The surface that the binder covers on its target, a DUF982 domain-containing protein from Rhizobiaceae, is formed by helices and a loop between them. It mixes aromatic, aliphatic and charged side chains.

Target sequence: MRQTAHFRPVGLASMGLGHYAVINSVWDAARTLLHEWPVDDGEDYFEAVKSCLDAIIGDLPPDEVRASFIRAAHEAGISVIEAAD

Starting binder sequence: QEFSEFFFLLTYVEIKFELFDILFELLKAQGNSEKYEKLKVKFEELFRKFKKIYKKLKTSEEFIKRILKLRVDFIEKMEEFIKRILRREQRQ

A model of the two together, with the target as the first chain:
């Protein structure tokens, strides 16, 4: 099933509005990157957007989207809260 | 000059919405390989255009400032839209 690829949760702080965002699926990552991202510039941002496509089409594991998403968050200056591996 | 900048800003916002819509359609297109391939090509073409437009905007400080303002306005409009939908669903 390609619709809802899940991964271990990623917490985002400083997204604005005084709320934490918790992202645990490729779809939610894509929505956040395309609709809610505070700074949409940089190679890590574009790579994260592309990784969402690749995962939806079955060419990338969801954990790779998670990793790419975290790199994009760091690039944008967003505080990331991860579960311990 | 100003109209050209305005068209770039509108195009940039429209491309982000379209990229998102294509991802949604890809999720819905399971089992249809022809539609699936067309959507992949469309996404990759728009993504290339998205990066190209951003390169032009990145070299213009004025465009960057306008994009930031447009994003704030867009986020506010999207929040209002979502609130209206949630109110309608609560009433049903």
């Amino acid at each position: 099933m390609r619709q809802t690829a899940h991964f271990r949760p990623v917490g985002l702080a400083s997204m604005g509005l005084g709320h934490y965002a918790v992202i645990n699926s490729v779809w939610d990552a894509a929505r956040t990157l395309l609709h809610e991202w505070p700074v949409d510039d940089g190679e890590d941002y574009f790579e994260a957007v592309k990784s969402c496509l690749d995962a939806i089409i079955g060419d990338l594991p969801p954990d790779e989207v998670r990793a790419s998403f975290i790199r994009a968050a760091h690039e944008a200056g967003i505080s990331v809260i991860e579960a311990a591996d | 000059q100003e109209f050209s900048e305005f068209f770039f800003l509108l195009t940039y916002v429209e491309i982000k919405f379209e990229l998102f819509d294509i991802l949604f359609e890809l999720l819905k297109a399971q089992g249809n390989s022809e539609k699936y391939e067309k959507l992949k090509v469309k996404f990759e073409e728009l993504f290339r255009k998205f990066k190209k437009i951003y390169k032009k905007l990145k070299t213009s400080e004025e465009f960057i400032k306008r994009i930031l303002k447009l994003r704030v306005d867009f986020i506010e409009k999207m929040e209002e839209f979502i609130k209206r939908i949630l109110r309608r669903e609560q009433r049903q």

The binder is a 92-residue minibinder with three helices, and it begins without a reliably predicted position on the target. Every structure and every effect on binding described here comes from computation, and none has been measured. Mutated residues always belong to the binder, and each variant is compared with the parent sequence, the best design up to that point.

## Variant 1: positions 30 and 44

Isoleucine goes in place of Gln30, in a loop, and aspartate in place of Glu44, in helix 2. Neither original residue has known contacts. Probably, the binder holds the target about as tightly as before. Its placement remains uncertain, and the mutations are dropped.

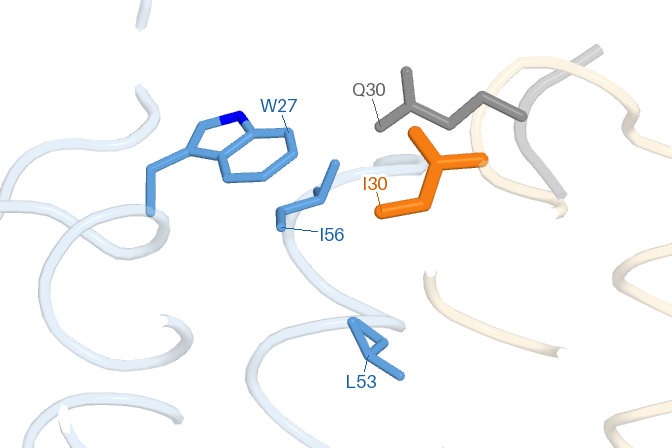
Isoleucine in place of Gln30 near the target's Trp27, Leu53 and Ile56, with the old side chain gray, the new one orange and target residues blue. The close-ups each come from a single predicted structure, whose polar contacts are dashed; only those that persist from model to model count as bonds in the text.

## Variant 2: position 50

This variant has alanine in place of Phe50, a helix 2 residue whose partners are likewise unknown. It is predicted to perform worse than the parent sequence, which is retained. Losing a large ring may remove useful packing, but no dependable complex is available to show this.

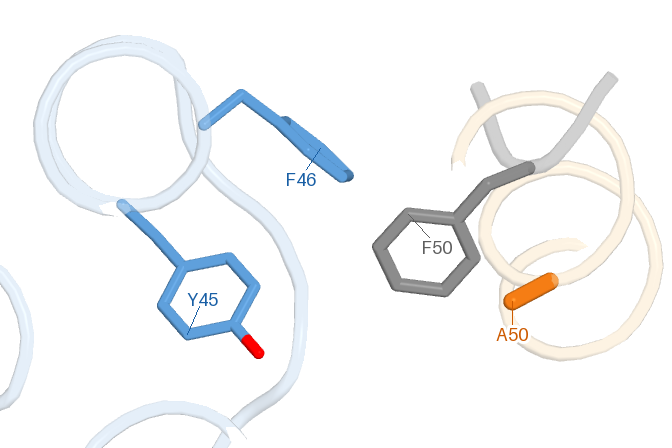
Alanine in place of Phe50, with the target's Tyr45 and Phe46.

## Variant 3: positions 30 and 54

Lysine goes in place of Gln30 and arginine in place of Tyr54, in helix 2, again with no contacts to go by. The computed effect on binding is positive, and both mutations are carried forward. The binder now settles on the target, with Arg54 forming salt bridges to the target's Asp40 and Asp41 and packing against its Phe46. Lys30 has no lasting partner, so charge pairing with the acidic loop is the likelier cause, although neither mutation is tested alone.

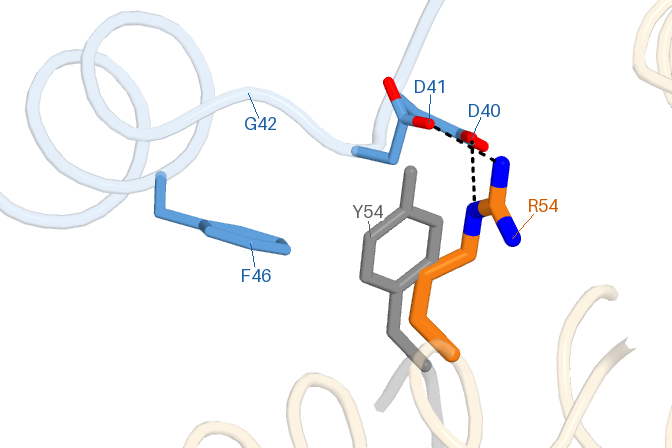
Arginine in place of Tyr54, with the target's Asp40, Asp41, Gly42 and Phe46.

## Variant 4: positions 20 and 43

Here leucine stands in place of Phe20 and glutamate in place of Phe43. Phe20, in helix 1, lies against the target's Trp27, Ala30, Arg31, Leu34 and His35, while Phe43, in helix 2, rests on its Leu53. The result is predicted to be a far poorer binder and is discarded. No reliable complex forms, plausibly because a charge now faces a hydrophobic leucine, though either mutation could contribute.

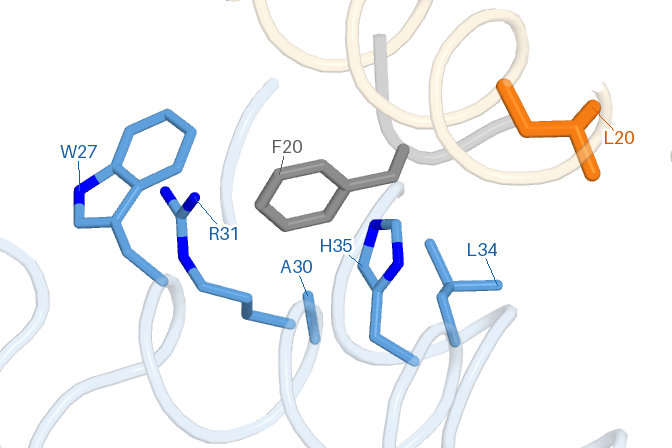
Leucine in place of Phe20, with the target's Trp27, Ala30, Arg31, Leu34 and His35.

## Variant 5: positions 12 and 27

Helix 1 receives phenylalanine in place of both Tyr12 and Leu27. Tyr12 hydrogen-bonds to the target's Asp40, and Leu27 packs against the target's Trp27 and Ile56. Computed binding is weaker, so the parent sequence stands. Phe12 still meets Asp40 but has no hydroxyl to bond with. Phe27 only grazes the target's Arg2 and Thr4, suggesting that the ring fits poorly where leucine sat.

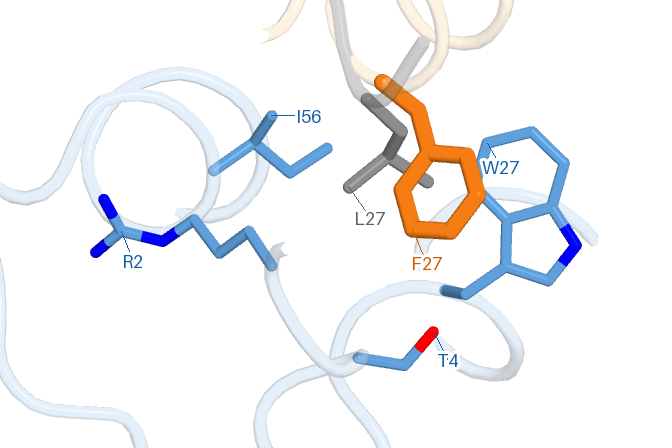
Phenylalanine in place of Leu27, with the target's Arg2, Thr4, Trp27 and Ile56.

## Variant 6: positions 26 and 65

The mutations are aspartate in place of Leu26 and threonine in place of Lys65. Leu26, in helix 1, brushes the target's Leu53, Ile56 and Ile57, and Lys65, in helix 3, brushes its Pro38. The interface is expected to become much weaker, and the variant is set aside. The binder loses its defined position, perhaps because a carboxylate is costly to shield from water beside aliphatic side chains.

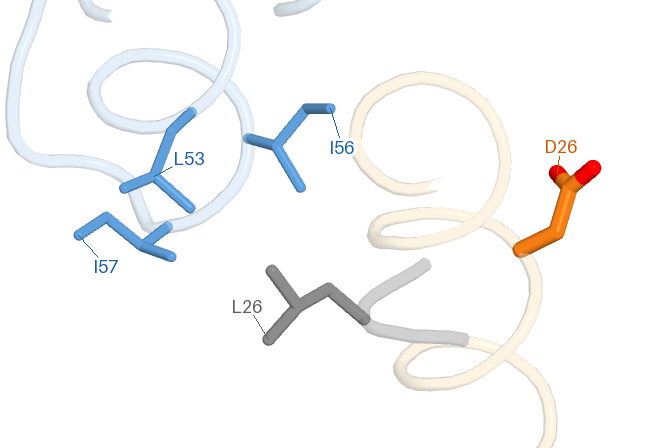
Aspartate in place of Leu26, with the target's Leu53, Ile56 and Ile57.

## Variant 7: position 26

The next variant has only alanine in place of Leu26, beside the same aliphatic patch. The binder probably grips the target more tightly, and this becomes the parent sequence. Ala26 touches the same residues lightly. The binder's Lys40 gains a salt bridge to the target's Asp59 and its Phe43 reaches the target's Lys50, while some other packing is lost. A small, helix-favoring side chain may let the surfaces settle together more easily.

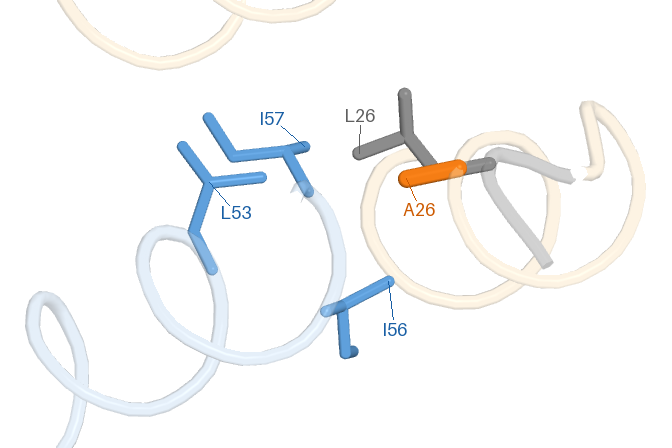
Alanine in place of Leu26, with the target's Leu53, Ile56 and Ile57.

## Variant 8: positions 20, 71 and 82

Methionine goes in place of Phe20, lysine in place of Arg71 and leucine in place of Ile82. Phe20 now contacts the target's Trp27, Arg31, Leu34 and His35, whereas the two helix 3 residues have no steady partners. The variant is predicted to outperform the parent sequence and replaces it. Met20 keeps those contacts and adds the target's Ala30, while the binder's Tyr12 and Lys16 engage the target's Asp40 more fully. Methionine's flexibility may suit this uneven surface, but the mutations that make no contact could also matter.

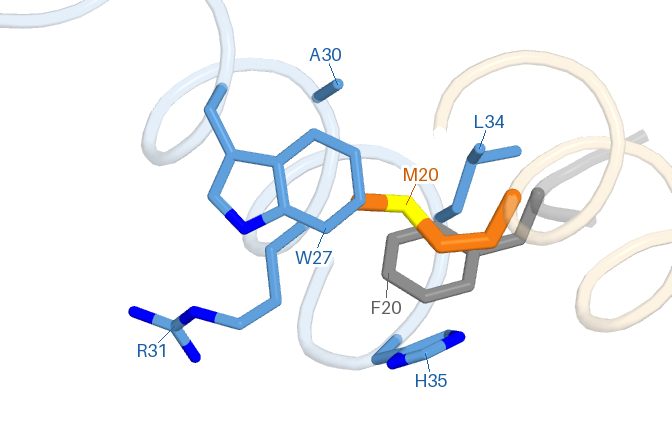
Methionine in place of Phe20, with the target's Trp27, Ala30, Arg31, Leu34 and His35.

## Variant 9: positions 12, 47 and 75

This variant has phenylalanine in place of Tyr12, leucine in place of Phe47 and glutamine in place of Ile75. Tyr12 bonds to the target's Asp40, Phe47 in helix 2 covers its Phe46, Val49 and Lys50, and Ile75 has no steady partner. The predicted effect is roughly neutral, and nothing is kept. Phe12 forfeits the hydrogen bonds, Leu47 lets go of Phe46, and Gln75 skims the target's His35. New packing elsewhere along helix 2 may compensate, and the Tyr12 hydroxyl appears dispensable here.

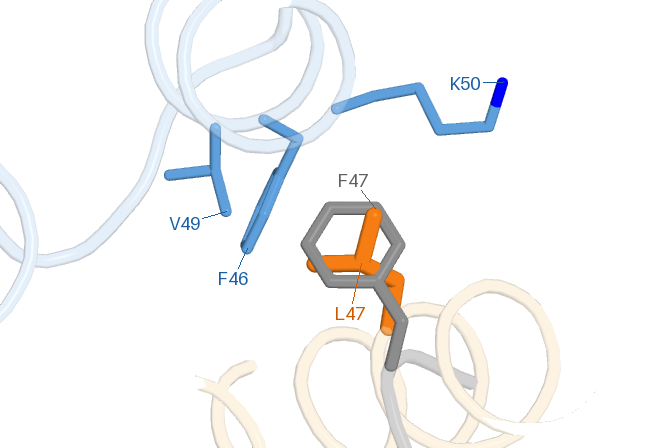
Leucine in place of Phe47, with the target's Phe46, Val49 and Lys50.

## Variant 10: positions 19 and 51

Lysine goes in place of Leu19, which packs on the target's Leu34, and tryptophan in place of Lys51, which lies against its Phe46. The prediction is a much poorer binder than the parent sequence, which remains. No dependable arrangement emerges. A charge at a hydrophobic contact, crowding by the indole ring, or both could be responsible.

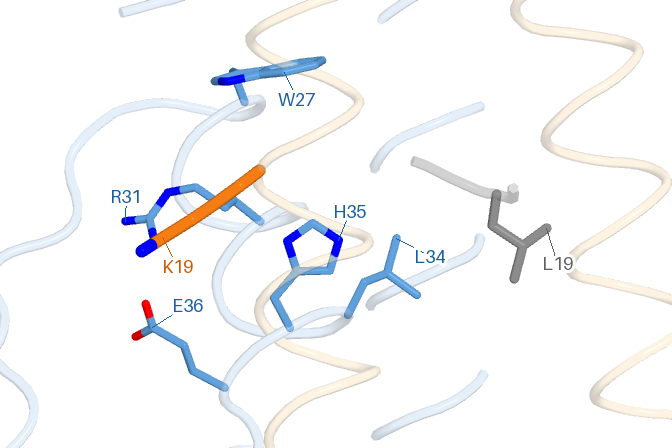
Lysine in place of Leu19, with the target's Trp27, Arg31, Leu34, His35 and Glu36.

## Variant 11: positions 26, 61 and 64

The binder takes glutamate in place of Ala26, lysine in place of Glu61 and valine in place of Ile64. Ala26 sits lightly on the target's Ile56 and Ile57. In helix 3, Glu61 touches the target's Val39 close to the like-charged Asp41, and Ile64 grazes its Asp40. Computed binding is far weaker, and all three are rejected. Lys61 might have relieved a repulsion, yet the binder's placement becomes uncertain. As in variant 6, an acid at position 26 is a likely suspect, though never isolated.

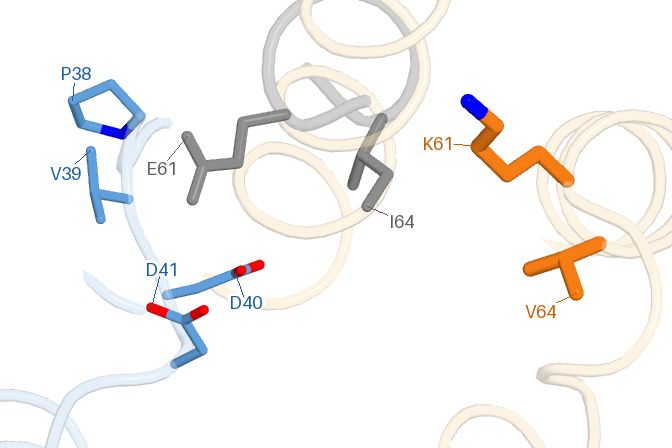
Lysine in place of Glu61 and valine in place of Ile64, with the target's Pro38, Val39, Asp40 and Asp41.

## Variant 12: positions 17, 24 and 61

Methionine stands in place of Phe17, alanine in place of Phe24 and proline in place of Glu61. The original residues touch the target's His35, Trp27 and Val39, respectively. The interface is expected to be neither stronger nor weaker, leaving the parent sequence unchanged. Met17 loses His35, Ala24 still reaches Trp27, and Pro61 packs on the target's Pro38 and Val39. Neither ring seems essential, although removing the charge near the target's Asp41 could mask a cost.

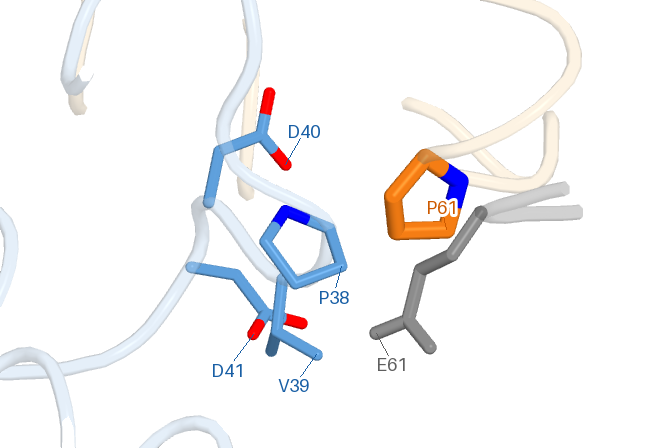
Proline in place of Glu61, with the target's Pro38, Val39, Asp40 and Asp41.

## Variant 13: positions 16 and 50

This variant has isoleucine in place of Lys16 and tyrosine in place of Phe50. Lys16, in helix 1, forms a salt bridge with the target's Asp40 and packs on its Leu34, while Phe50 meets its Tyr45 and Phe46. The binder probably holds far less tightly, and the pair is dropped. The complex is no longer well defined. Isoleucine cannot pair with aspartate, and the added hydroxyl may also sit badly among the aromatic rings.

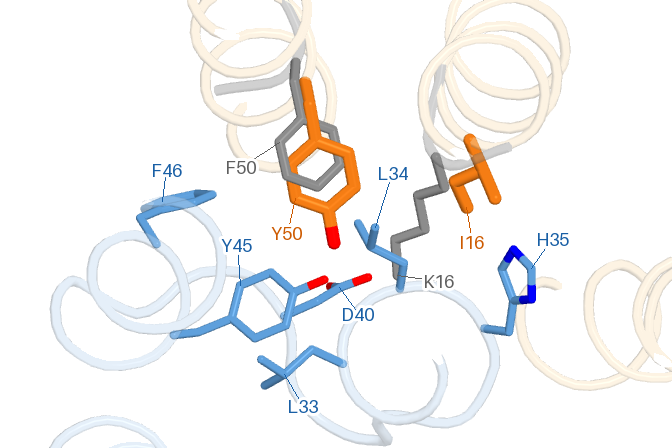
Isoleucine in place of Lys16 and tyrosine in place of Phe50, with the target's Leu34, Asp40, Tyr45 and Phe46.

## Variant 14: positions 16, 24 and 54

Leucine goes in place of Lys16, methionine in place of Phe24 and alanine in place of Arg54. Phe24 touches the target's Trp27, and the two basic residues pair with its acidic loop. In the prediction, this variant performs far worse than the parent sequence and is not retained. The binder again has no settled position. Since variant 12 tolerates losing Phe24, the missing positive charges offer the better explanation.

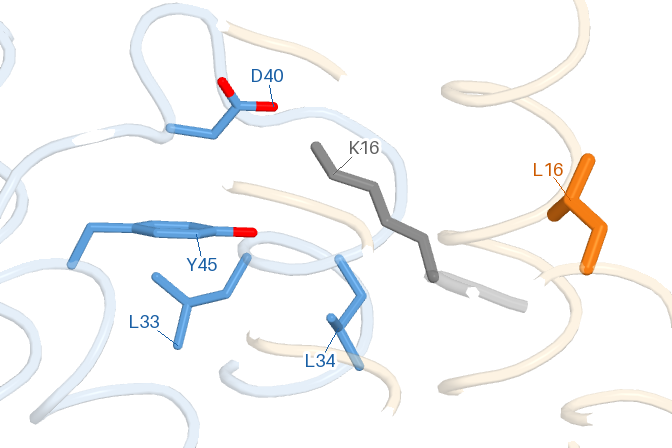
Leucine in place of Lys16, with the target's Leu33, Leu34, Asp40 and Tyr45.

## Variant 15: positions 20 and 24

Helix 1 receives leucine in place of Met20 and arginine in place of Phe24. Both original residues touch the target's Trp27, and Met20 also covers its Ala30, Arg31, Leu34 and His35. The modelled effect on binding is positive, giving a new parent sequence. The binder shifts, so that Leu20 nestles among the target's Leu34, Tyr45, Phe46 and Val49, and Arg24 lies on Leu34. The binder's Tyr12 moves its hydrogen bond from the target's Asp40 to Asp41. The more hydrophobic setting of position 20 may explain the gain, which belongs to the pair. Leucine's presence here also points to Glu43 as the problem in variant 4.

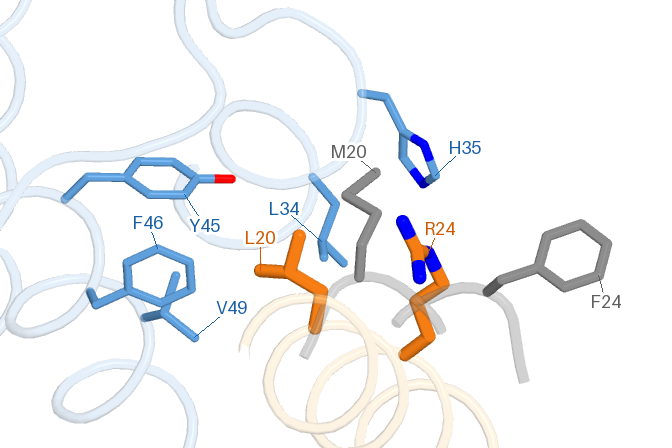
Leucine in place of Met20 and arginine in place of Phe24, with the target's Leu34, His35, Tyr45, Phe46 and Val49.

## Variant 16: positions 86 and 92

Glutamate goes in place of Leu86, in helix 3, and asparagine in place of the terminal Gln92. Neither has a steady partner on the target. Predicted binding is essentially unchanged, and the parent sequence stays. The new residues also make no lasting contact, which probably explains the indifference.

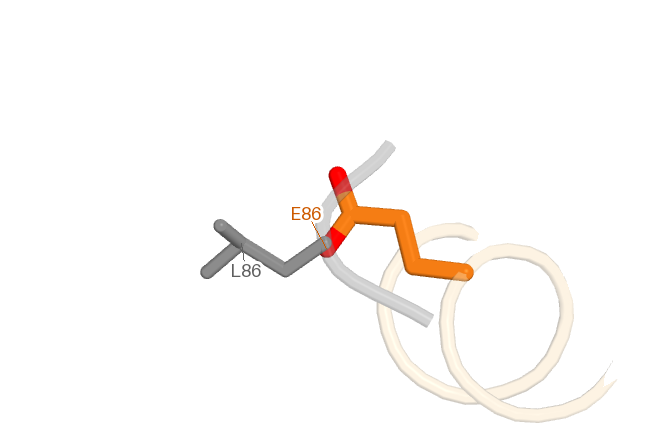
Glutamate in place of Leu86, with no target residue close enough to draw.

## Variant 17: positions 24 and 63

This variant has proline in place of Arg24, which packs on the target's Leu34, and tyrosine in place of Phe63, which makes no steady contact. Computed binding is much weaker, so it is discarded. Pro24 still touches Leu34, but Leu20 loses the target's Leu34 and Val49, and Lys16 loses its hydrogen bond to the target's Asp40 backbone. Proline lacks the amide hydrogen a helix needs and may distort helix 1, although Tyr63 could contribute.

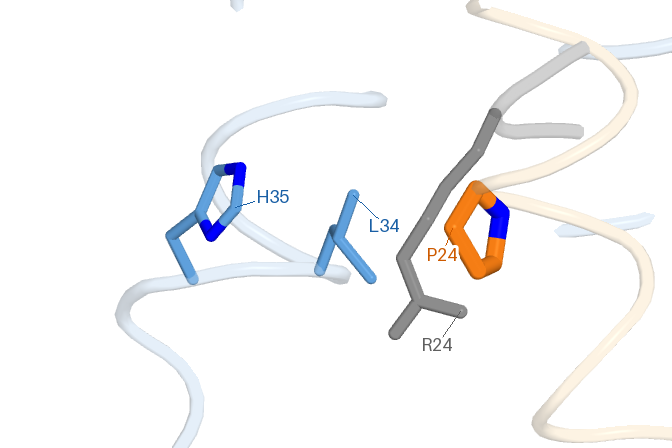
Proline in place of Arg24, with the target's Leu34 and His35.

## Variant 18: position 89

The single mutation is leucine in place of Glu89, a helix 3 residue with no steady target contact. The interface is expected to stay about as strong, and the mutation is not adopted. Leu89 finds no partner either, so its hydrophobicity apparently goes unused.

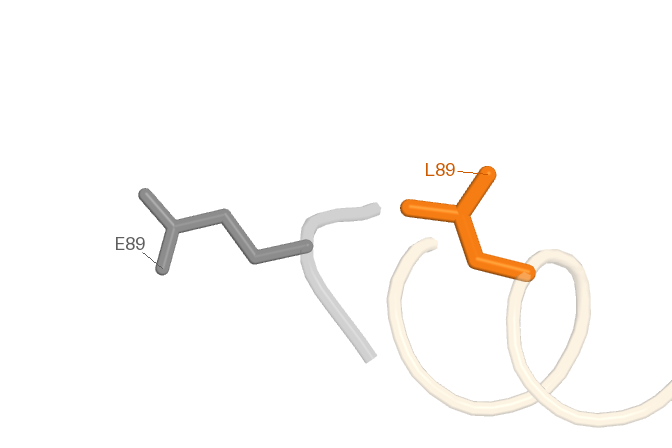
Leucine in place of Glu89, with no target residue close enough to draw.

## What the predictions favor

The best design is variant 15, which has a confidently modelled interface and is predicted to bind far better than the start. It differs from the starting binder by Leu20, Arg24, Ala26, Lys30, Arg54, Lys71 and Leu82.

Final binder sequence: QEFSEFFFLLTYVEIKFELLDILREALKAKGNSEKYEKLKVKFEELFRKFKKIRKKLKTSEEFIKRILKLKVDFIEKMEEFLKRILRREQRQ

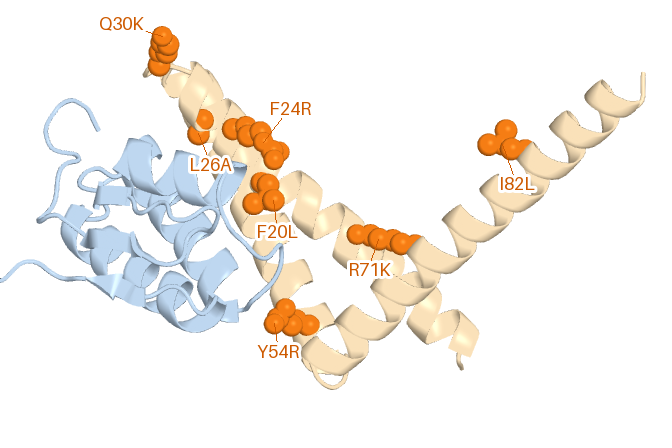
The final complex, with the target pale blue, the binder pale orange and side chains that differ from the start as orange spheres.

Helices 1 and 2 carry the interface. The predictions favor positive side chains facing the target's acidic loop: Lys16 pairs with Asp40 and Asp41, and Arg54 with Asp41. The binder's Tyr12 adds a hydrogen bond to that loop, and its Lys51 pairs with the target's Glu47.

Beside this polar anchor, they favor nonpolar coverage of the target's Trp27, Leu34, Phe46, Val49, Leu53, Ile56 and Ile57. The binder supplies leucines at 19, 20, 23 and 27, phenylalanines at 43, 47 and 50, and a small alanine at 26.

Best avoided are charges at binder positions 19, 26 and 43, a ring at 27, alanine at 50, proline within helix 1, and loss of the basic residues at 16 and 54. Most of these cautions are inferred from variants with several mutations. Changes near the binder's C-terminus make little predicted difference.